# Pairing a Minibinder with a PepSY Domain: Lessons from the Interface

## The starting pose

The target is a PepSY domain-containing protein from Macrococcus; the sequence used may be only one domain of it. The binder is a 92-residue minibinder. Every structure and every verdict on binding here is computed, not measured, so whether any of these designs really binds is unknown.

Target sequence: MKLKSIIAGTTLILIAGYFFSLRYQLKNPAKVLAEIKQQYTDVEGGYIDYTPENYKKLGLETTIYRGGVITTTSEYDFIADAYSGELIDTTEITTV

Starting design: MRIRAELIGKNGVRKILRITDDDNGYTLRVNVNGKIRQYDFKSLESLIEVLEELAEENDYVRIHLEVKAKDEEEAEEVLEALSEAVDKLLSQ

The two are predicted to dock like this:
Amino acid sequence: MKLKSIIAGTTLILIAGYFFSLRYQLKNPAKVLAEIKQQYTDVEGGYIDYTPENYKKLGLETTIYRGGVITTTSEYDFIADAYSGELIDTTEITTV
Amino acid sequence: MRIRAELIGKNGVRKILRITDDDNGYTLRVNVNGKIRQYDFKSLESLIEVLEELAEENDYVRIHLEVKAKDEEEAEEVLEALSEAVDKLLSQ
């Protein structure tokens, strides 16, 4: 009786810990680049650095990936949240 | 197509290049001491331009190529770009 309760409790703790670790996993940078490219039209290419960075600006503190998207008309540098893959910032590079 | 190359500079910096393609275009992964940058290209021409830039970086000591390709013309163009890098190294 008590042994079964200890095993069940330990199993639940391991399952919860596993789900916490999944929630704190960084998103695959290749997938992040692919999803960001979908937000642009006429994409010719892009890049992303796999090394995540700490980012703190404007009250936001998170982990990011840096990359870029190249379209037929412009090039854009971006910063994406490494957990969600959402754009945090983007800068158009002047071609003139 | 899958191509792997190792480029070694005079300072001992080892670059591992991995090139693949699919229906969406070309992917180049450049690994320098465990730090990876991935490039995506729609065109082979753009891929070759980046490969030539990487080849102009200093001083290759050893190149090892592994090729699995269904399209020999595309693989040959990439291999030609890498060969130009080797030729520049040997001409020093």
């Amino acid at each position: 009786m008590k042994l079964k309760s200890i095993i069940a409790g330990t199993t639940l703790i391991l399952i919860a810990g596993y789900f916490f670790s999944l929630r704190y996993q960084l998103k695959n940078p290749a997938k992040v680049l692919a999803e960001i490219k979908q937000q642009y039209t006429d994409v010719e290419g892009g890049y992303i650095d796999y090394t995540p960075e700490n980012y703190k600006k404007l009250g936001l503190e998170t982990t990011i990936y840096r990359g870029g998207v190249i379209t037929t008309t412009s090039e854009y540098d971006f910063i994406a949240d490494a957990y969600s893959g959402e754009l945090i910032d983007t800068t158009e590079i002047t071609t003139v | 197509m899958r191509i792997r190359a190792e480029l070694i500079g005079k300072n001992g910096v080892r670059k591992i290049l991995r090139i693949t393609d699919d229906d969406n275009g070309y992917t180049l992964r450049v690994n320098v001491n465990g730090k990876i940058r991935q490039y995506d290209f729609k065109s082979l021409e753009s891929l070759i331009e980046v490969l030539e830039e990487l080849a102009e970086e200093n001083d290759y000591v050893r190149i090892h190529l592994e090729v699995k390709a269904k399209d020999e013309e595309e693989a040959e163009e990439v291999l030609e770009a890498l060969s130009e890098a080797v030729d520049k190294l040997l001409s020093q």

The starting design sits edge to edge with the target. Strand 4 of the binder runs antiparallel to a target strand, and backbone hydrogen bonds link binder I36 to target Y50, Q38 to I48, D40 to G46 and K42 to E44. Side chains add to this ladder. Binder R37 packs on target Y47 and forms a salt bridge with D49, while binder D40 forms one with target K37. Q38 packs on A30 and Y50 and also hydrogen-bonds to Y50. Y39 packs on Y47, I36 on Y50 and K42 on E44. From strand 3, R29 adds another hydrogen bond to Y50.

Each mutant below changes the running best, the most favorably predicted design so far.

## Strand 4 and the start of helix 1

The first mutant combines F41A, S46F and K70P. F41, at the end of strand 4, only grazes target E44 and G45. S46, in helix 1, and K70, in a loop, have no steady contact. With all three mutations installed, the design is predicted to prove a superior binder, and it becomes the running best. F46 now packs on target E44, G45 and I70, A41 still only grazes its neighbors, and P70 touches nothing. The new apolar contact from F46 may help, but the three mutations are not separated.

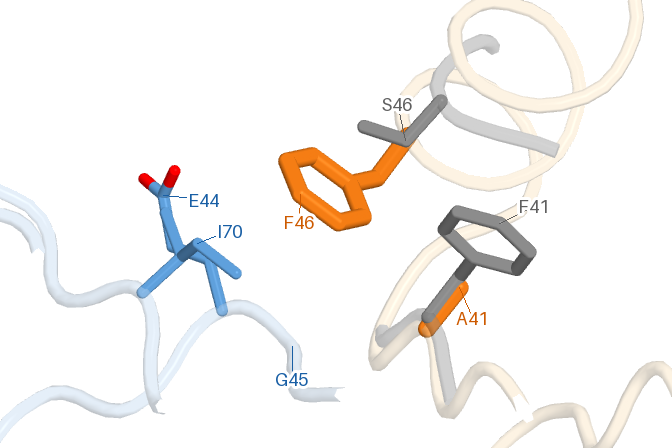
S46F and F41A beside target E44, G45 and I70, with the old side chains in gray, the new ones in orange and the target's residues in blue. Throughout, dashed lines are the polar contacts of just the one model drawn; the text follows the consensus of the predictions, so the two can differ.

Next come Q38I and K42Y. Q38 packs on target A30 and Y50 and hydrogen-bonds to Y50; K42 packs on E44. Target binding is predicted to be strongly diminished, so the running best stays. Y42 gains a hydrogen bond to target K37 and packing on V43. I38 keeps its backbone bond to I48 but loses A30 and the side-chain bond to Y50, and R29 loses its bond to Y50 as well. A likely factor is that isoleucine's side chain cannot hydrogen-bond.

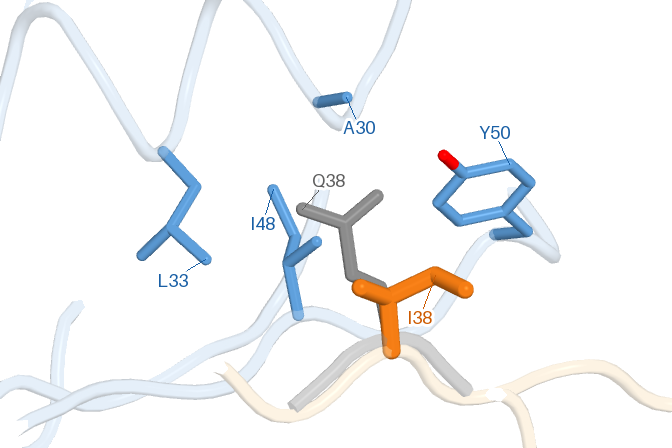
Q38I, with target A30, L33, I48 and Y50.

The next mutant carries I36T, Y39F, F46S and A69P. I36 packs on target Y50, Y39 on Y47, and F46 on E44, G45 and I70; A69, in a loop, touches nothing. This variant is computed to engage the target far less strongly than the running best does, and it is set aside. The model settles on no trustworthy placement, so there are no new contacts to read. Losing the large apolar side chain at position 46 may contribute, but four mutations arrive together.

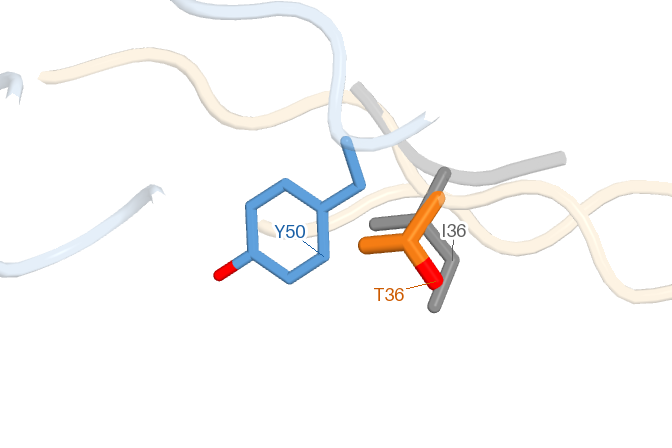
I36T, with the variant laid onto the earlier design's pose and target Y50 drawn.

Now take I36A, R37I, D40L and K42L, all on the pairing edge or just beyond it. In the running best, I36 packs on target Y50, R37 packs on Y47 and bridges to D49, D40 packs on and bridges to K37, and K42 packs on E44. Predicted call: binding is greatly reduced, and the running best is kept. Again the pose is too uncertain to interpret. The mutant replaces both salt-bridging residues with uncharged ones, which probably costs it, though the share of each mutation is unknown.

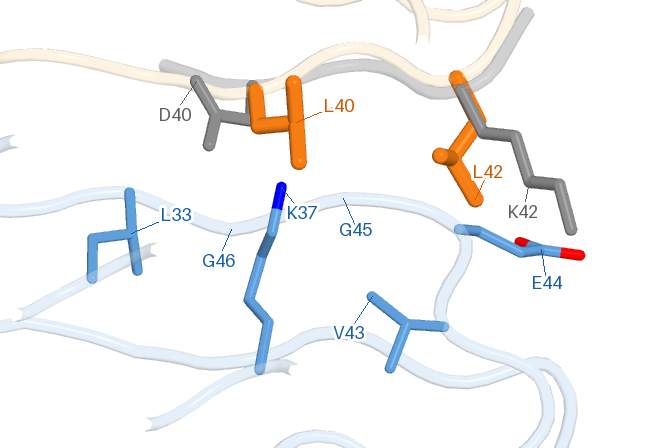
D40L and K42L, with the variant laid onto the earlier design's pose and target L33, K37, V43, E44, G45 and G46 drawn.

## Positions without target contacts

V32H, I48E and A69G lie in strand 3, helix 1 and a loop. None of the three original residues has a steady target contact. With them installed, the design is predicted to be an equivalent binder, and the running best does not change. The new residues touch nothing on the target either, which fits the flat result.

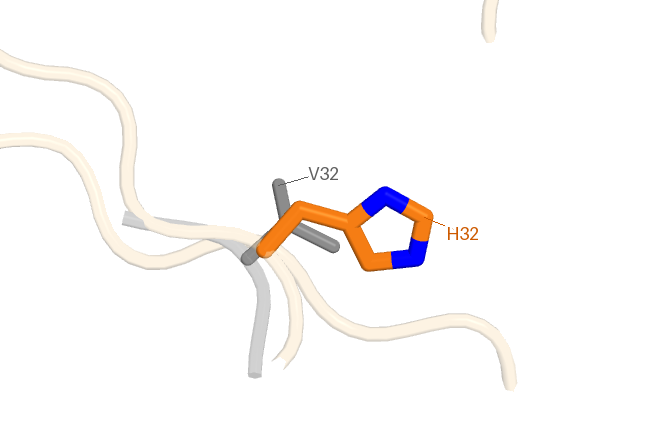
V32H, with no target residue close enough to be drawn.

V67N, in strand 5, is then paired with A69G, which is tried again without the other two mutations. Neither V67 nor A69 touches the target. Target binding is predicted to be enhanced, and this mutant becomes the running best. N67 and G69 make no target contacts, so the contacts do not explain the gain, nor do they say which mutation matters.

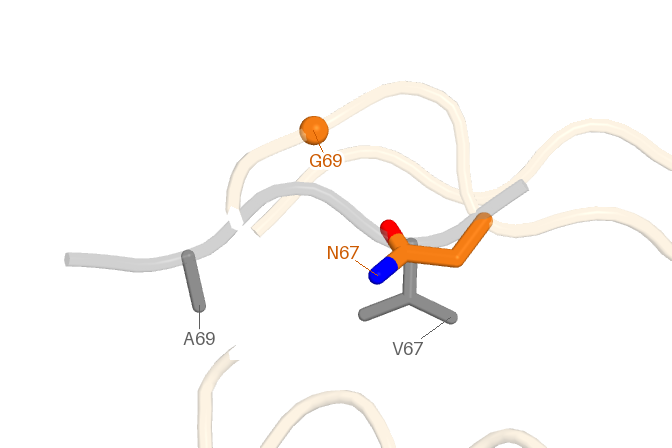
V67N and A69G, with no target residue close enough to be drawn.

## The middle of strand 4

The next mutant joins K35L to Q38W. K35 only grazes target T51, while Q38 has the packing and hydrogen bonds already described. The variant is predicted to engage the target much less strongly than the running best does, so it is not carried forward. W38 still packs on target A30 and Y50 and keeps the backbone bond to I48, and D40 gains a hydrogen bond to the backbone of G46. What disappears is the side-chain hydrogen bond to Y50, a plausible part of the loss.

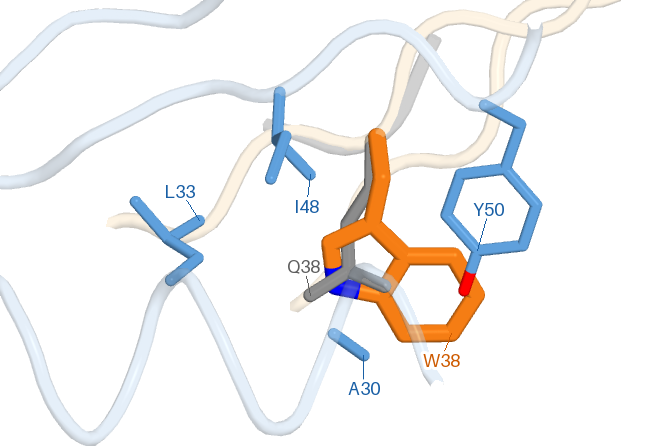
Q38W, with target A30, L33, I48 and Y50.

R29N, Q38V, Y39R and K42H are tested together. R29 and Q38 both hydrogen-bond to target Y50, Y39 packs on Y47, and K42 packs on E44. The predicted call is a large drop in binding, and the running best stands. H42 gains contacts with target K37 and V43, and R39 still packs on Y47. N29 touches nothing steadily, however, and V38 loses both A30 and its side-chain bond to Y50. Losing two polar links to Y50 may outweigh the gains.

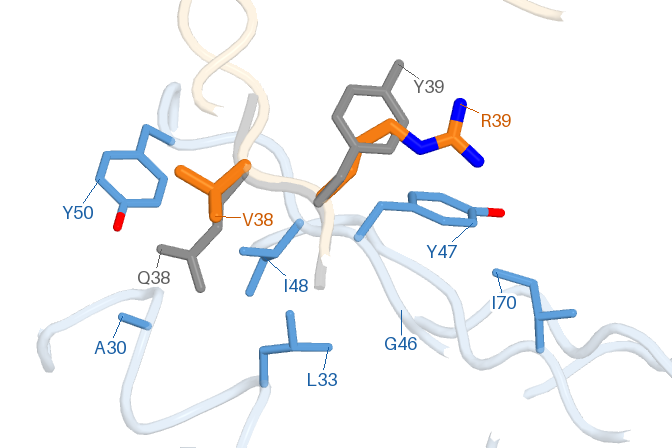
Q38V and Y39R, with target A30, L33, G46, Y47, I48, Y50 and I70.

## From strand 3 across to helix 1

R29Q, I36L and F46A span three elements of the binder. R29 hydrogen-bonds to target Y50, I36 packs on Y50, and F46 packs on E44, G45 and I70. With these installed, the design is predicted to be a far inferior binder, and the running best remains. L36 keeps both the packing and the backbone bond to Y50. Q29 merely grazes Y50, and A46 reaches nothing. The small alanine probably leaves the F46 contact surface empty.

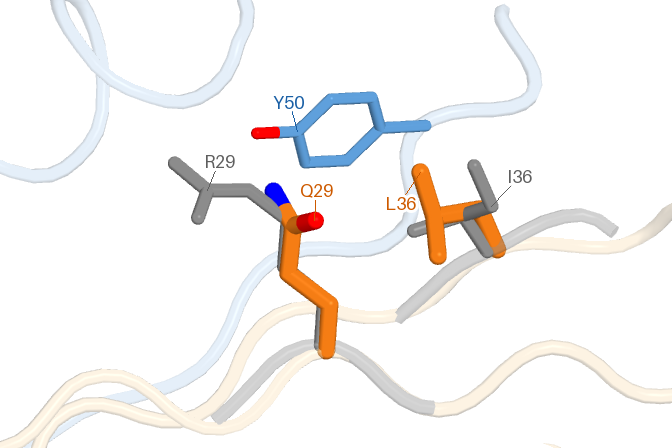
I36L and R29Q, with target Y50.

K35E and R37L change two charged residues. K35 grazes target T51; R37 packs on Y47 and bridges to D49. Target binding is predicted to be diminished, and the mutant is dropped. E35 still only grazes T51. L37 packs on D49 but loses Y47 and the salt bridge, as expected of a side chain with no charge.

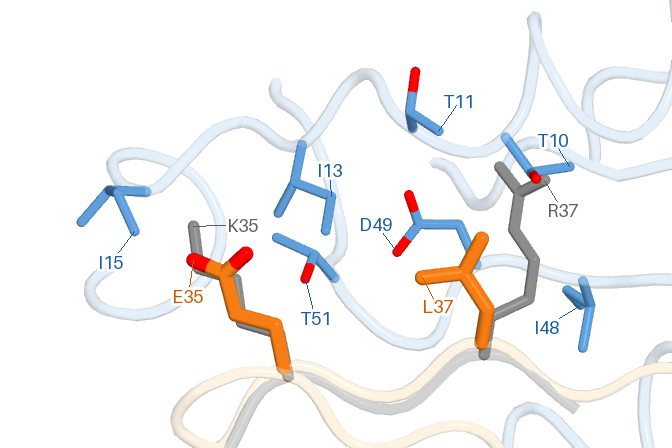
R37L and K35E, with the old binder laid onto the new pose and target T10, T11, I13, I15, I48, D49 and T51 drawn.

R29F, R37S, A41V and F46Y come next. R29 and R37 make the polar contacts already noted, A41 grazes E44 and G45, and F46 packs on E44, G45 and I70. This variant is predicted to engage the target less strongly than the running best does, so nothing is carried forward. K42 gains contacts with target V43, but F29 and S37 only graze the target, and Y46 packs on E44 alone. The short, uncharged serine cannot replace R37's salt bridge, one probable cost among several changes.

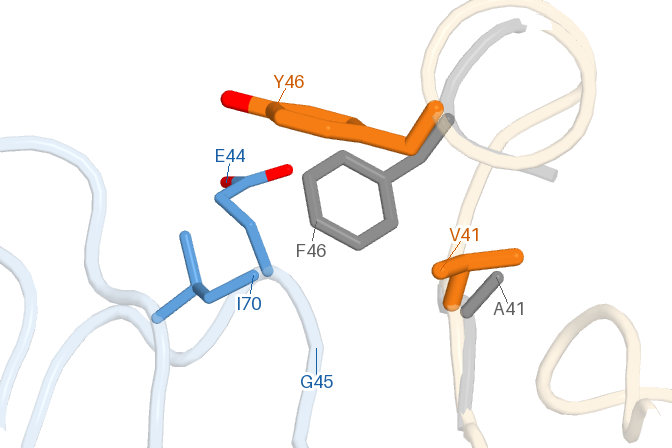
F46Y and A41V, with target E44, G45 and I70.

Y39P, D40N, A41V and F46M form the next mutant. Y39 packs on target Y47, D40 packs on L33 and bridges to K37, A41 grazes E44 and G45, and F46 packs on E44, G45 and I70. Predicted call: far weaker binding, with the running best unchanged. No reliable pose emerges. Neutral asparagine cannot form the salt bridge to K37, a likely cost, but the mutations are not separated.

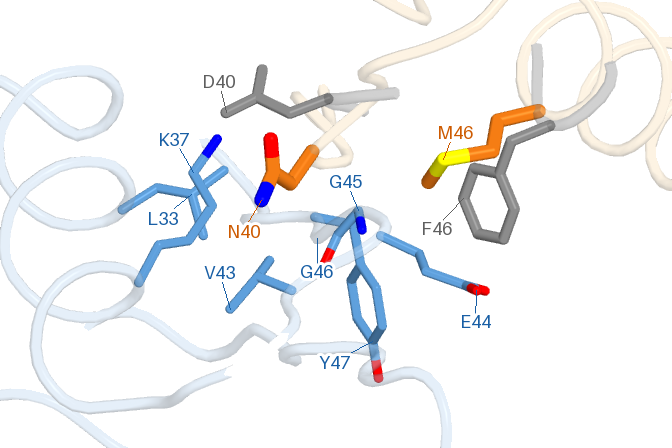
D40N and F46M, with the variant laid onto the earlier design's pose and target L33, K37, V43, E44, G45, G46 and Y47 drawn.

## Charge, polarity and size along the edge

R37K, Q38M and F46H replace three residues in full contact with the target: R37 with Y47 and D49, Q38 with A30, I48 and Y50, and F46 with E44, G45 and I70. With them installed, the design is predicted to prove a much poorer binder, and the running best holds. K37 keeps its positive charge yet only packs on D49, without the salt bridge. M38 keeps its packing but not the side-chain bond to Y50, and H46 reaches only I70. Thinner contacts at all three positions fit the result.

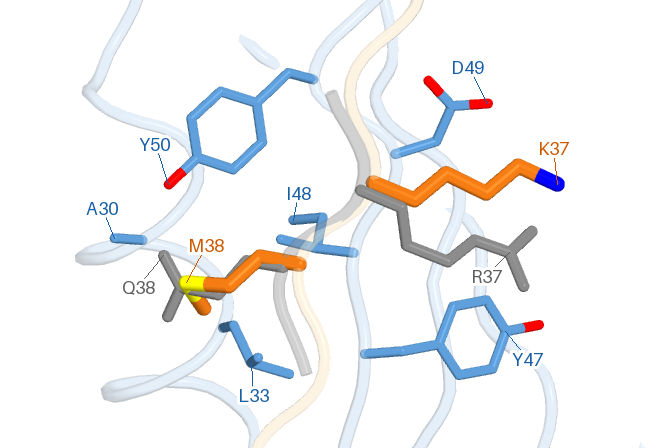
Q38M and R37K, with target A30, L33, Y47, I48, D49 and Y50.

K35Y, R37K and D40N follow. K35 grazes target T51, R37 packs on Y47 and bridges to D49, and D40 packs on L33 and bridges to K37. Target binding is predicted to be heavily diminished, and the mutant is discarded. Y35 still only grazes T51, and K37 again packs on D49 alone. N40 keeps a hydrogen bond to target K37, but no salt bridge. Losing both salt bridges is the likeliest shared cause.

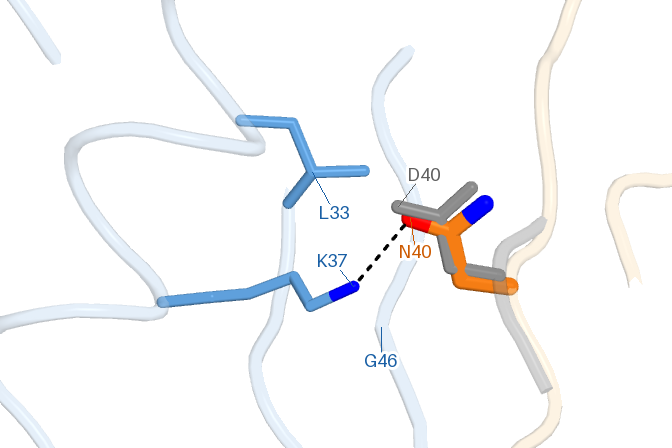
D40N, with target L33, K37 and G46.

K35E, D40E, A41I and F46I are taken together. K35 and A41 only graze the target, D40 has its bridge to K37, and F46 packs on E44, G45 and I70. The variant is predicted to engage the target less strongly than the running best does, and it is not kept. E40 preserves every D40 contact, as its matching charge would suggest. I46, however, only grazes E44 and I70, and Q38 loses its packing on A30. The weaker contact at position 46 is one plausible cause.

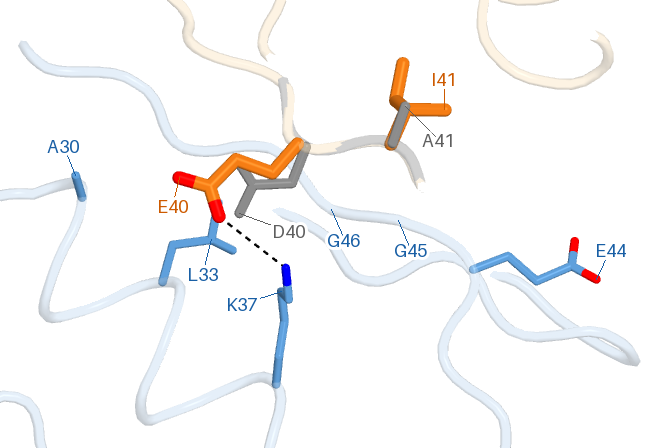
D40E and A41I, with target A30, L33, K37, E44, G45 and G46.

## Strands 3 and 4 together

This mutant brings R29L, N31E, K35R and Y39F. R29 hydrogen-bonds to target Y50, N31 touches nothing, K35 grazes T51, and Y39 packs on Y47. The predicted call is enhanced binding, and the mutant becomes the running best. The whole pose shifts. L29 only grazes Y50 and E31 touches nothing, but R35 packs on target L14 and G17 and hydrogen-bonds to the backbone of G17, while F39 packs on T10 and Y47. These broader contacts may explain the gain, though no single mutation can claim it.

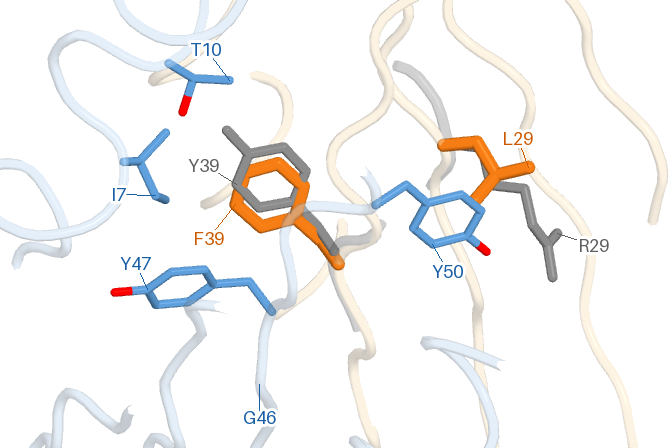
Y39F and R29L, with the old binder laid onto the new pose and target I7, T10, G46, Y47 and Y50 drawn.

This is the last mutant, and it is the best design overall, predicted to be far better than the start.

Final design: MRIRAELIGKNGVRKILRITDDDNGYTLLVEVNGRIRQFDAKSLEFLIEVLEELAEENDYVRIHLENKGPDEEEAEEVLEALSEAVDKLLSQ

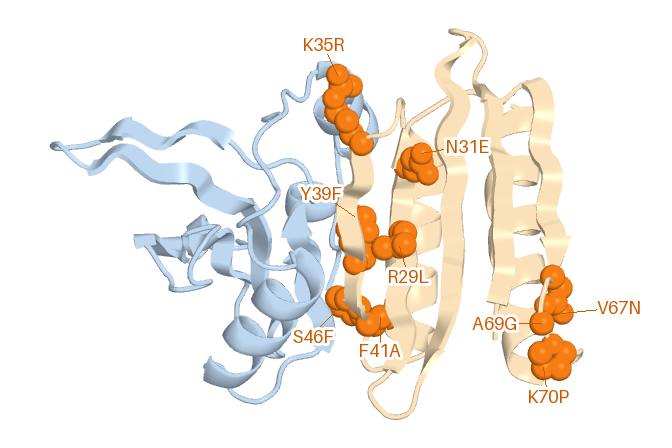
The whole final complex, with the target in pale blue, the binder in pale orange and the side chains that differ from the start as orange spheres.

## What this target wants from a binder

The predictions favor a binder strand that pairs with target residues E44 to Y50, reinforced by side chains suited to each position. Q38 looks hard to replace: isoleucine, tryptophan, valine and methionine all lose its side-chain bond to target Y50, and all appear in much weaker mutants. At position 37, arginine is favored for its bridge to D49; even lysine falls short. Position 40 wants a negative charge facing target K37. Glutamate keeps those contacts, but its mutant is still weaker, so aspartate remains the safer choice.

At position 46, a large apolar aromatic side chain is favored against E44, G45 and I70. Serine, alanine, tyrosine, methionine, histidine and isoleucine all appear in weaker mutants, though always alongside other changes. I36 and K42 are also best left alone, with the same caution: leucine at 36 keeps its contacts, and tyrosine and histidine at 42 even gain some, yet their mutants fare badly.

In the final pose, the binder also reaches the target's first helix. R35 contacts L14 and G17, F39 packs on T10, and binder helix 1 adds V50, E53, L54 and E57 against residues from K4 to T11. Position 39 accepts phenylalanine there, although an earlier mutant containing Y39F fails. The R29 bond to Y50 seems dispensable in this pose.

The main things to avoid are uncharged residues at the salt-bridging positions, side chains at 38 that give up the bond to Y50, and small or polar ones at 46. Positions far from the target can still matter, as V67N with A69G suggests, for reasons the contacts do not show.